A glutamate on one of the target's helices is the most distinctive residue of this site, reached by charged, polar and nonpolar binder side chains at once. The target is a transcriptional regulator from Leeuwenhoekiella, possibly just one domain of it, and the binder is a 114-residue nanobody. All the structures and binding outcomes here are computer predictions, with nothing measured.

Target sequence: MKAPSKKPNLSPYERYLLSALAYGVPVGKLPVILEFYSIEANSIGIVDKHLRSLRKKFNCKTNTQLVYELRNRVVALDLEGIGLRTLGFENPE

Starting nanobody: QVQLVESGGGLVQAEGSLRLSCLVSGDIDSIYILGWYRQAPGKQREFVARITSGGRTGYADSVRGRFTISKDNSKKTLYLQMGSLQPEDTAVYYCRLVSYNSYWGQGTQVTVSS

Predicted complex (target, then binder):
Amino acid sequence: MKAPSKKPNLSPYERYLLSALAYGVPVGKLPVILEFYSIEANSIGIVDKHLRSLRKKFNCKTNTQLVYELRNRVVALDLEGIGLRTLGFENPE
Amino acid sequence: QVQLVESGGGLVQAEGSLRLSCLVSGDIDSIYILGWYRQAPGKQREFVARITSGGRTGYADSVRGRFTISKDNSKKTLYLQMGSLQPEDTAVYYCRLVSYNSYWGQGTQVTVSS
């Protein structure tokens, strides 16, 4: 029996997607985040499918709502090392 | 639109060295990851090494310390320097580019004899 939509853990896939969205990474760059963290099933189509699944799992209508609801689960990302500095993103302060 | 062409594979004796190259052609995003994967007969393809557009590198534990990934932006070429090769490194090695889309090369065979 599955617990209500609040879950204590996210898969590595879900955790990195959530965290990247929280730092403002565009959806089109999520494959790069996943590859950096060694998640090979990272095509944009697979990413889109996972984002839809996450929104359903947590009863959210938008990615923004999803990030807000799960904000305590965000982990630090090495955006400079990934090469996102040219988009104006910085490490979190 | 993007093509990846590997070269430099071949037969090498155990403890030997080999350098793989991957020429990247076409227009690519300024933000990407280039990497090497390998697949031995009867096994799943596995990650070997990656380098980000910003120059950060990562390695599988099985190759750390023996392999070095690098890139030359002016030549649009990704490299894998393989040292202290062992028979278990025998595989087809694939170049991969991840950006909005994901691209794979055709692979180059590396065979390490004992």

Numbering runs sequentially along each chain, with no antibody scheme. That glutamate is target E35, met by binder I33, Y37, R96 and V98. CDR2 lies against target F36 and the stretch from D78 to I82, while CDR1 reaches target K29. Each trial makes substitutions in the best design so far, the template, and is compared with it.

Trial 1 is R96P in CDR3, and the predicted complex is less stable. The arginine forms a salt bridge with target E35, whereas the proline variant has no reliable docked position. Proline removes the charge and constrains the backbone, and either could be responsible.

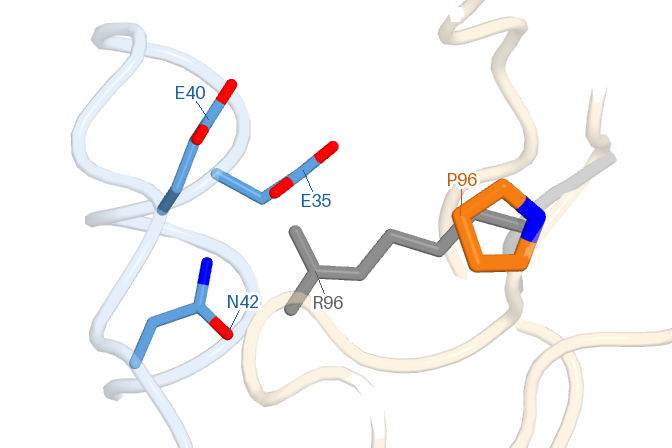
R96P overlaid on the earlier pose near target E35, E40 and N42, with the old side chain gray, the new one orange and target residues blue. Only one of the repeated predictions is pictured each time, with dashes for its possible hydrogen bonds; the description keeps to bonds found in a majority of the models.

Trial 2, V98A in CDR3, means a predicted loss in complex formation. Valine rests against target P31 and E35, and with alanine the model cannot place the binder confidently. A lone methyl group is probably too short to fill that space.

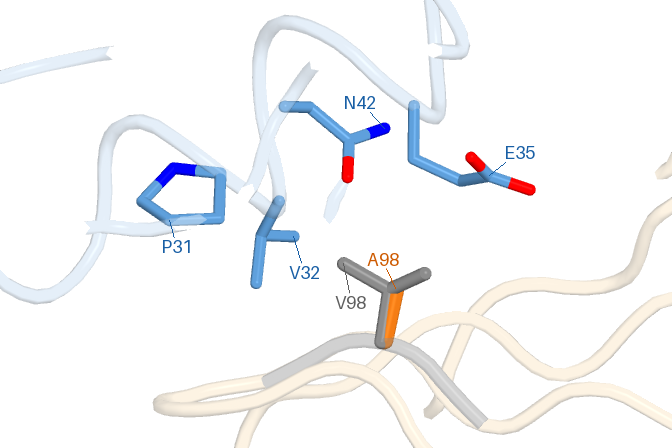
V98A overlaid on the earlier pose, beside target P31, V32, E35 and N42.

In trial 3, I33N in CDR1, the binder is expected to hold the target less tightly. Isoleucine covers target V32, E35 and F36, and the asparagine variant finds no convincing pose. A polar amide seems a poor match for this largely greasy helix face.

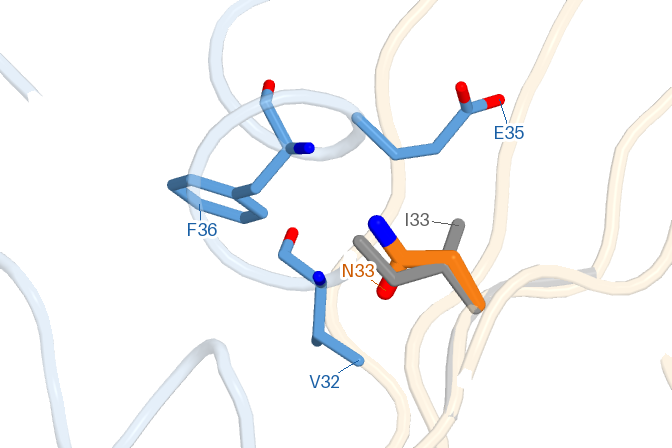
I33N overlaid on the earlier pose, with target V32, E35 and F36.

Trial 4, Y100R in CDR3, improves predicted affinity. Tyrosine lies against target G28 and I44, while arginine only grazes those residues and P31. The contacts don't explain the gain, though they suggest the ring is dispensable. Y100R goes into the template.

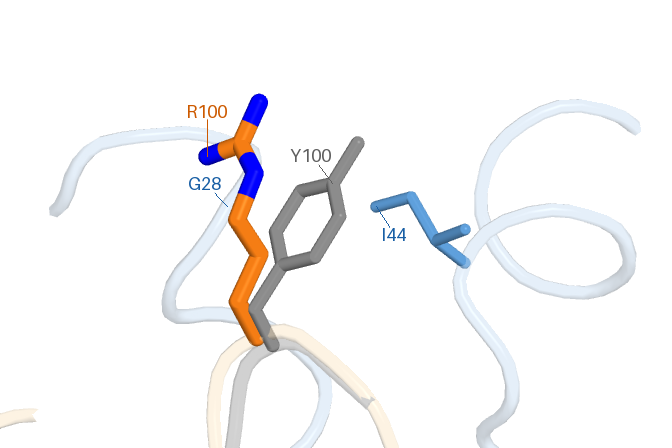
Y100R next to target G28 and I44.

Trial 5 is T52S in CDR2, and this variant is computed to bind more strongly. Serine keeps threonine's contacts with target F36 and I82 and its hydrogen bond to the G81 backbone. Nearby, binder R50 now also leans on target S38. Dropping the methyl may let the loop settle more comfortably, and T52S is kept.

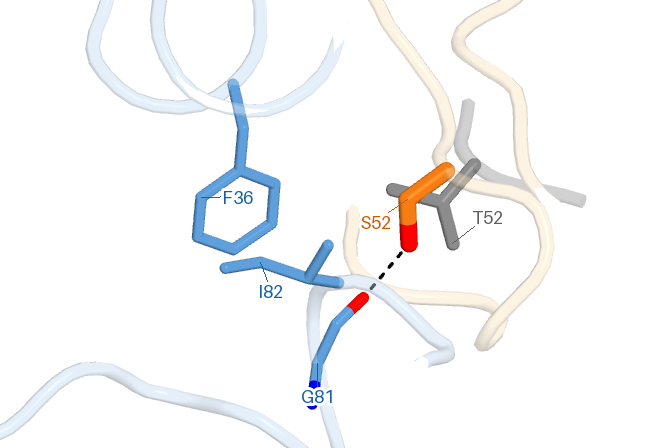
T52S among target F36, G81 and I82.

With trial 6, R56K+R96K, predicted affinity rises relative to the template. Both lysines do what the arginines did: K56 in CDR2 touches target F36 and G81 and pairs with D78, and K96 pairs with E35. Elsewhere, binder I31 loses target V32, and binder R50 loses its hydrogen bond to the E35 backbone and its packing against S38. These changes don't account for the gain, and neither substitution can be credited alone. Both are carried forward.

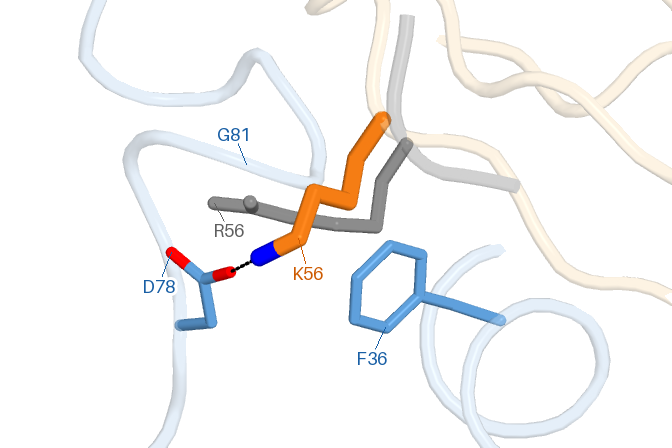
R56K with target F36, D78 and G81.

Trial 7 is I31F in CDR1, and the modelled complex is about equally stable. Isoleucine touches target K29 and L84, and the larger ring adds target V32, I33, I82 and G83. Binder R50, S52 and S53 also gain hydrogen bonds to the target backbone. There is apparently room for an aromatic here, but a longer contact list need not mean a better design. The template keeps I31.

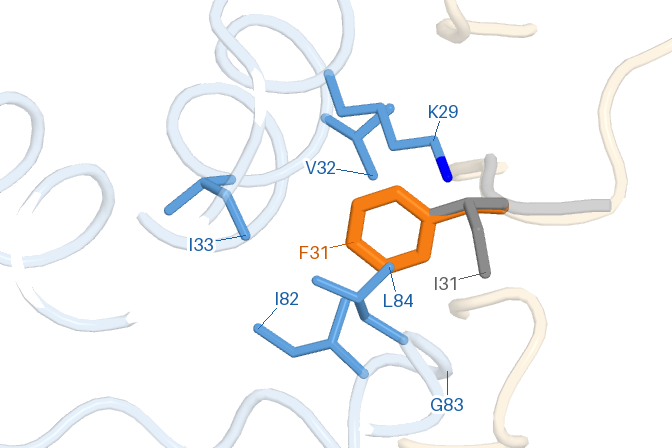
I31F against target K29, V32, I33, I82, G83 and L84.

Trial 8, D29Y+I33L in CDR1, brings a large predicted loss in complex formation. In the template, binder D29 forms a salt bridge with target K29, and binder I33 sits on V32, E35 and F36. The variant has no dependable pose. Tyrosine cannot replace the charge pair, and leucine's different branching may fit the helix poorly, but their effects can't be separated.

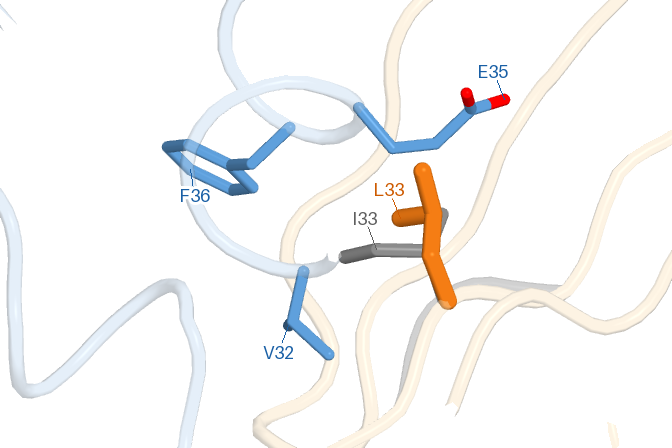
I33L overlaid on the earlier pose, facing target V32, E35 and F36.

After trial 9, K56L, the binder is predicted to bind less tightly. Leucine still touches target F36 and G81 and lies against D78, but the salt bridge is gone. With the packing retained, the positive charge looks like the useful part of this residue.

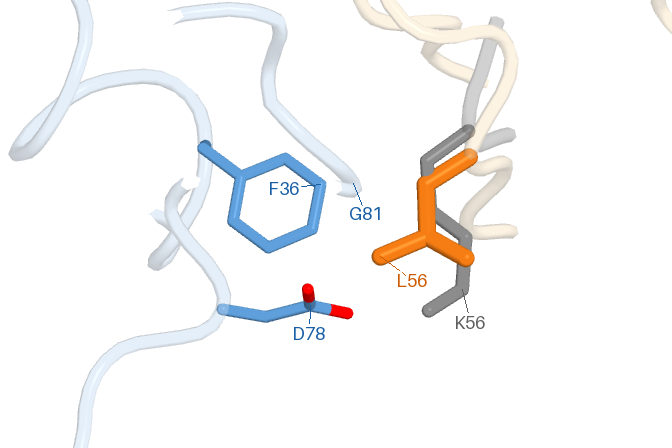
K56L beside target F36, D78 and G81.

Trial 10, I31F+I33V, leaves predicted affinity about where it is. The phenylalanine again spreads across the target from K29 to L84, and binder S52 gains a hydrogen bond to the I82 backbone. Valine keeps target E35 and F36 but falls short of V32, which the new ring touches. Neither substitution is adopted.

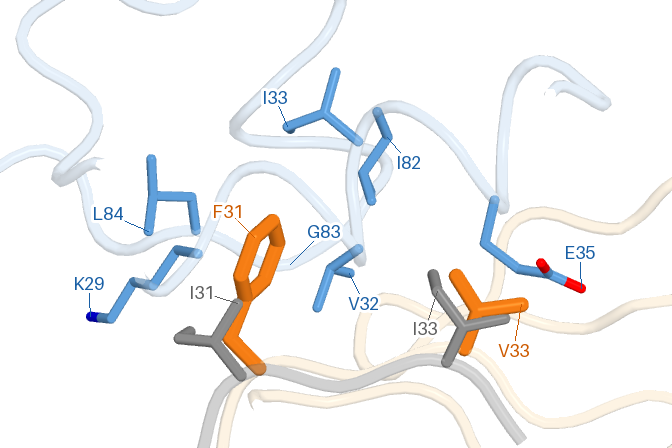
I31F+I33V with target K29, V32, I33, E35, I82, G83 and L84.

Trial 11 is I33V alone, and the variant is computed to bind much like the template. Valine again gives up target V32 while holding E35 and F36, so it doesn't need F31 to compensate. Given the asparagine result, a nonpolar, beta-branched side chain seems to matter more than reaching V32. Isoleucine stays.

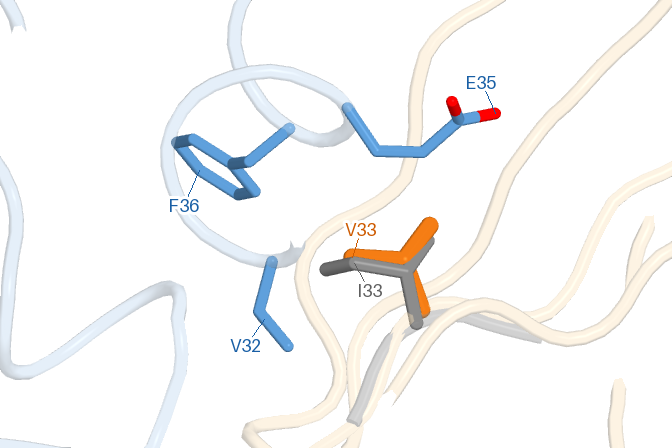
I33V near target V32, E35 and F36.

With trial 12, R50S in CDR2, predicted affinity drops sharply relative to the template. Arginine lies along target F36 and hydrogen bonds to both its backbone and S38, whereas serine makes no lasting contact. The long side chain presumably spans a gap that a short one cannot, even one able to hydrogen bond.

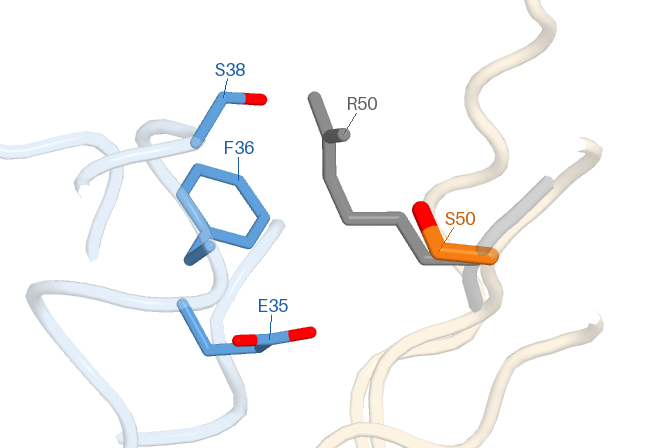
R50S with target E35, F36 and S38.

Following G54A in CDR2, trial 13, the predicted complex is about as stable as before. Glycine makes a backbone-to-backbone hydrogen bond with target I82, while alanine just brushes the stretch from E80 to G83. A methyl appears tolerable, and that hydrogen bond may not be essential. The template is unchanged.

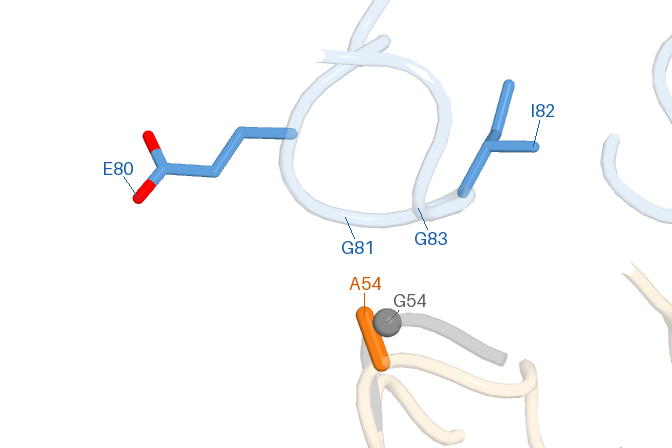
G54A alongside target E80, G81, I82 and G83.

Trial 14, Y32P+S53N, comes out as a large predicted loss in complex formation. Binder Y32 in CDR1 only skims target V32 and I82, and proline makes no steady contact. In CDR2, S53 hydrogen bonds to the I82 backbone, and asparagine does so through its own backbone. Binder D29 and I31 both lose their hold on target K29. That suggests proline distorts CDR1, although neither substitution is tested alone.

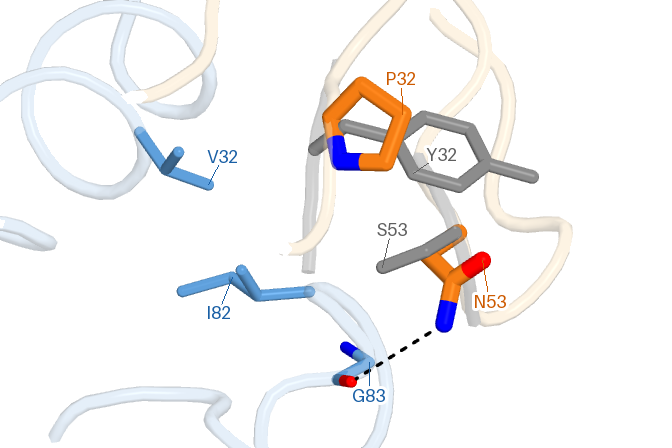
Y32P+S53N near target V32, I82 and G83.

In trial 15, K96N+V98W, the binder is expected to bind far less tightly. The template has K96 paired with target E35 and V98 against P31 and E35, but the variant cannot be docked with confidence. Asparagine removes the charge while tryptophan adds considerable bulk, and either could disrupt this patch.

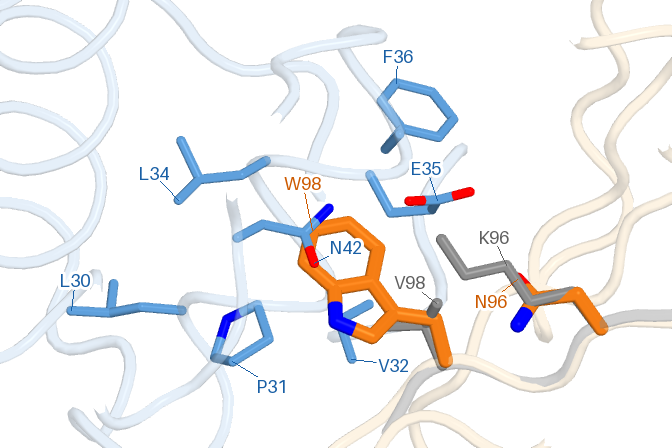
K96N+V98W overlaid on the earlier pose, around target P31, V32, E35, F36 and N42.

Trial 16, V98Y, greatly weakens predicted affinity. Valine's fit against target P31 and E35 gives way to an uncertain pose, this time with K96 intact, so a large ring here is enough to do the damage. Since alanine also loses, the space seems sized for something close to valine.

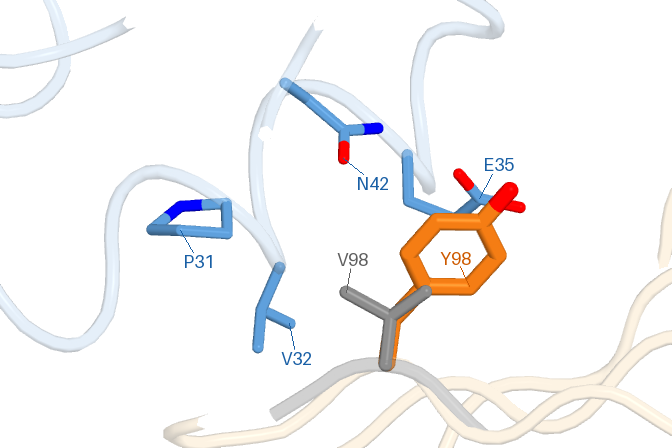
V98Y overlaid on the earlier pose, by target P31, V32, E35 and N42.

Trial 17 is I33V+G54A, and the variant is modelled to bind about as well as the template. As in the single substitutions, valine lets go of target V32 and alanine trades the I82 hydrogen bond for light contact. Binder R50 regains a hydrogen bond to the E35 backbone. The two tolerated changes add up to no benefit and are not kept.

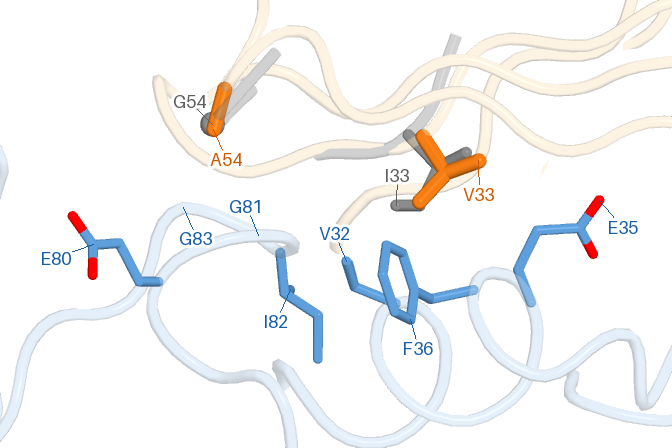
I33V+G54A with target V32, E35, F36 and E80 through G83.

With trial 18, R50T+G54P, predicted affinity falls far below the template's. Threonine hardly reaches target E35 and F36, giving up arginine's hydrogen bonds. Proline presses on G81, I82 and G83 but has no backbone NH to donate. The binder shifts, its I31 leaves target K29, and its S53 loses the hydrogen bond to I82. Given R50S, losing the arginine could be explanation enough, so proline's share is unknown.

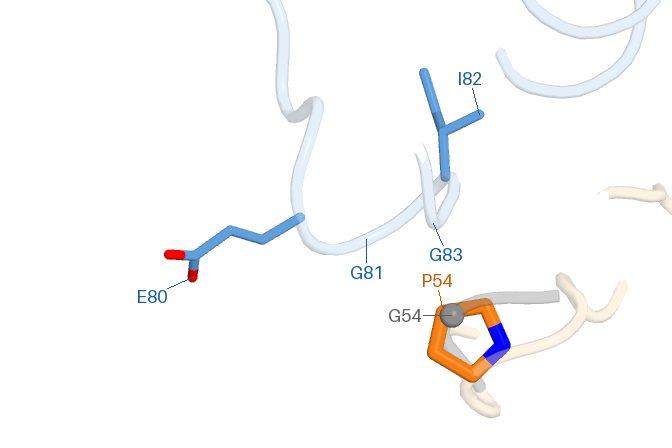
G54P next to target E80, G81, I82 and G83.

The best design overall is the template from trial 6, carrying T52S+R56K+R96K+Y100R. It is predicted to bind far better than the starting nanobody, with moderate confidence in the modelled interface.

Final nanobody: QVQLVESGGGLVQAEGSLRLSCLVSGDIDSIYILGWYRQAPGKQREFVARISSGGKTGYADSVRGRFTISKDNSKKTLYLQMGSLQPEDTAVYYCKLVSRNSYWGQGTQVTVSS

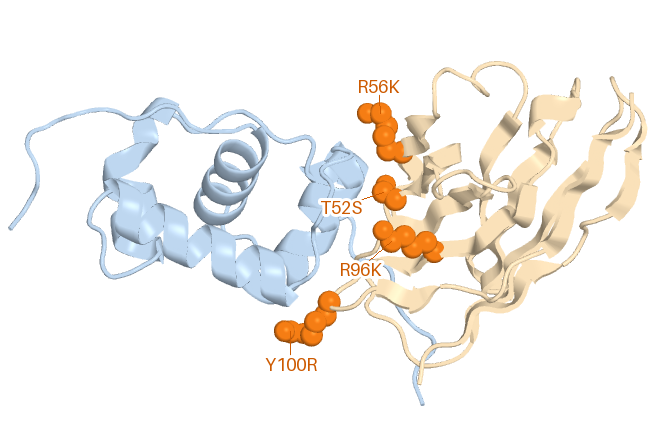
The whole final complex, with the target pale blue, the binder pale orange and side chains that differ from the start shown as orange spheres.

For this target, the predictions favor a compact nonpolar center surrounded by charge pairs. On the helix bearing target P31, V32, E35 and F36, that means valine at binder position 98 and isoleucine or valine at 33. Around those, they favor positive residues at 96 for target E35 and at 56 for D78, with lysine at both in the best design. Binder D29 pairs with target K29 and framework Y37 hydrogen bonds to E35, though neither is tested alone.

In CDR2, the predictions favor a long arginine at 50 to reach target F36 and S38, and serine at 52, in a run of small residues that hydrogen bond to the G81 and I82 backbone. Toward the edges, arginine does better than tyrosine at 100, while phenylalanine at 31 and alanine at 54 are tolerated without benefit.

The changes to avoid are shortening R50, putting leucine in place of the charge at 56, placing a polar amide at 33, and either shrinking V98 or making it aromatic. Every proline-containing variant also fares worse, although only R96P is tested by itself.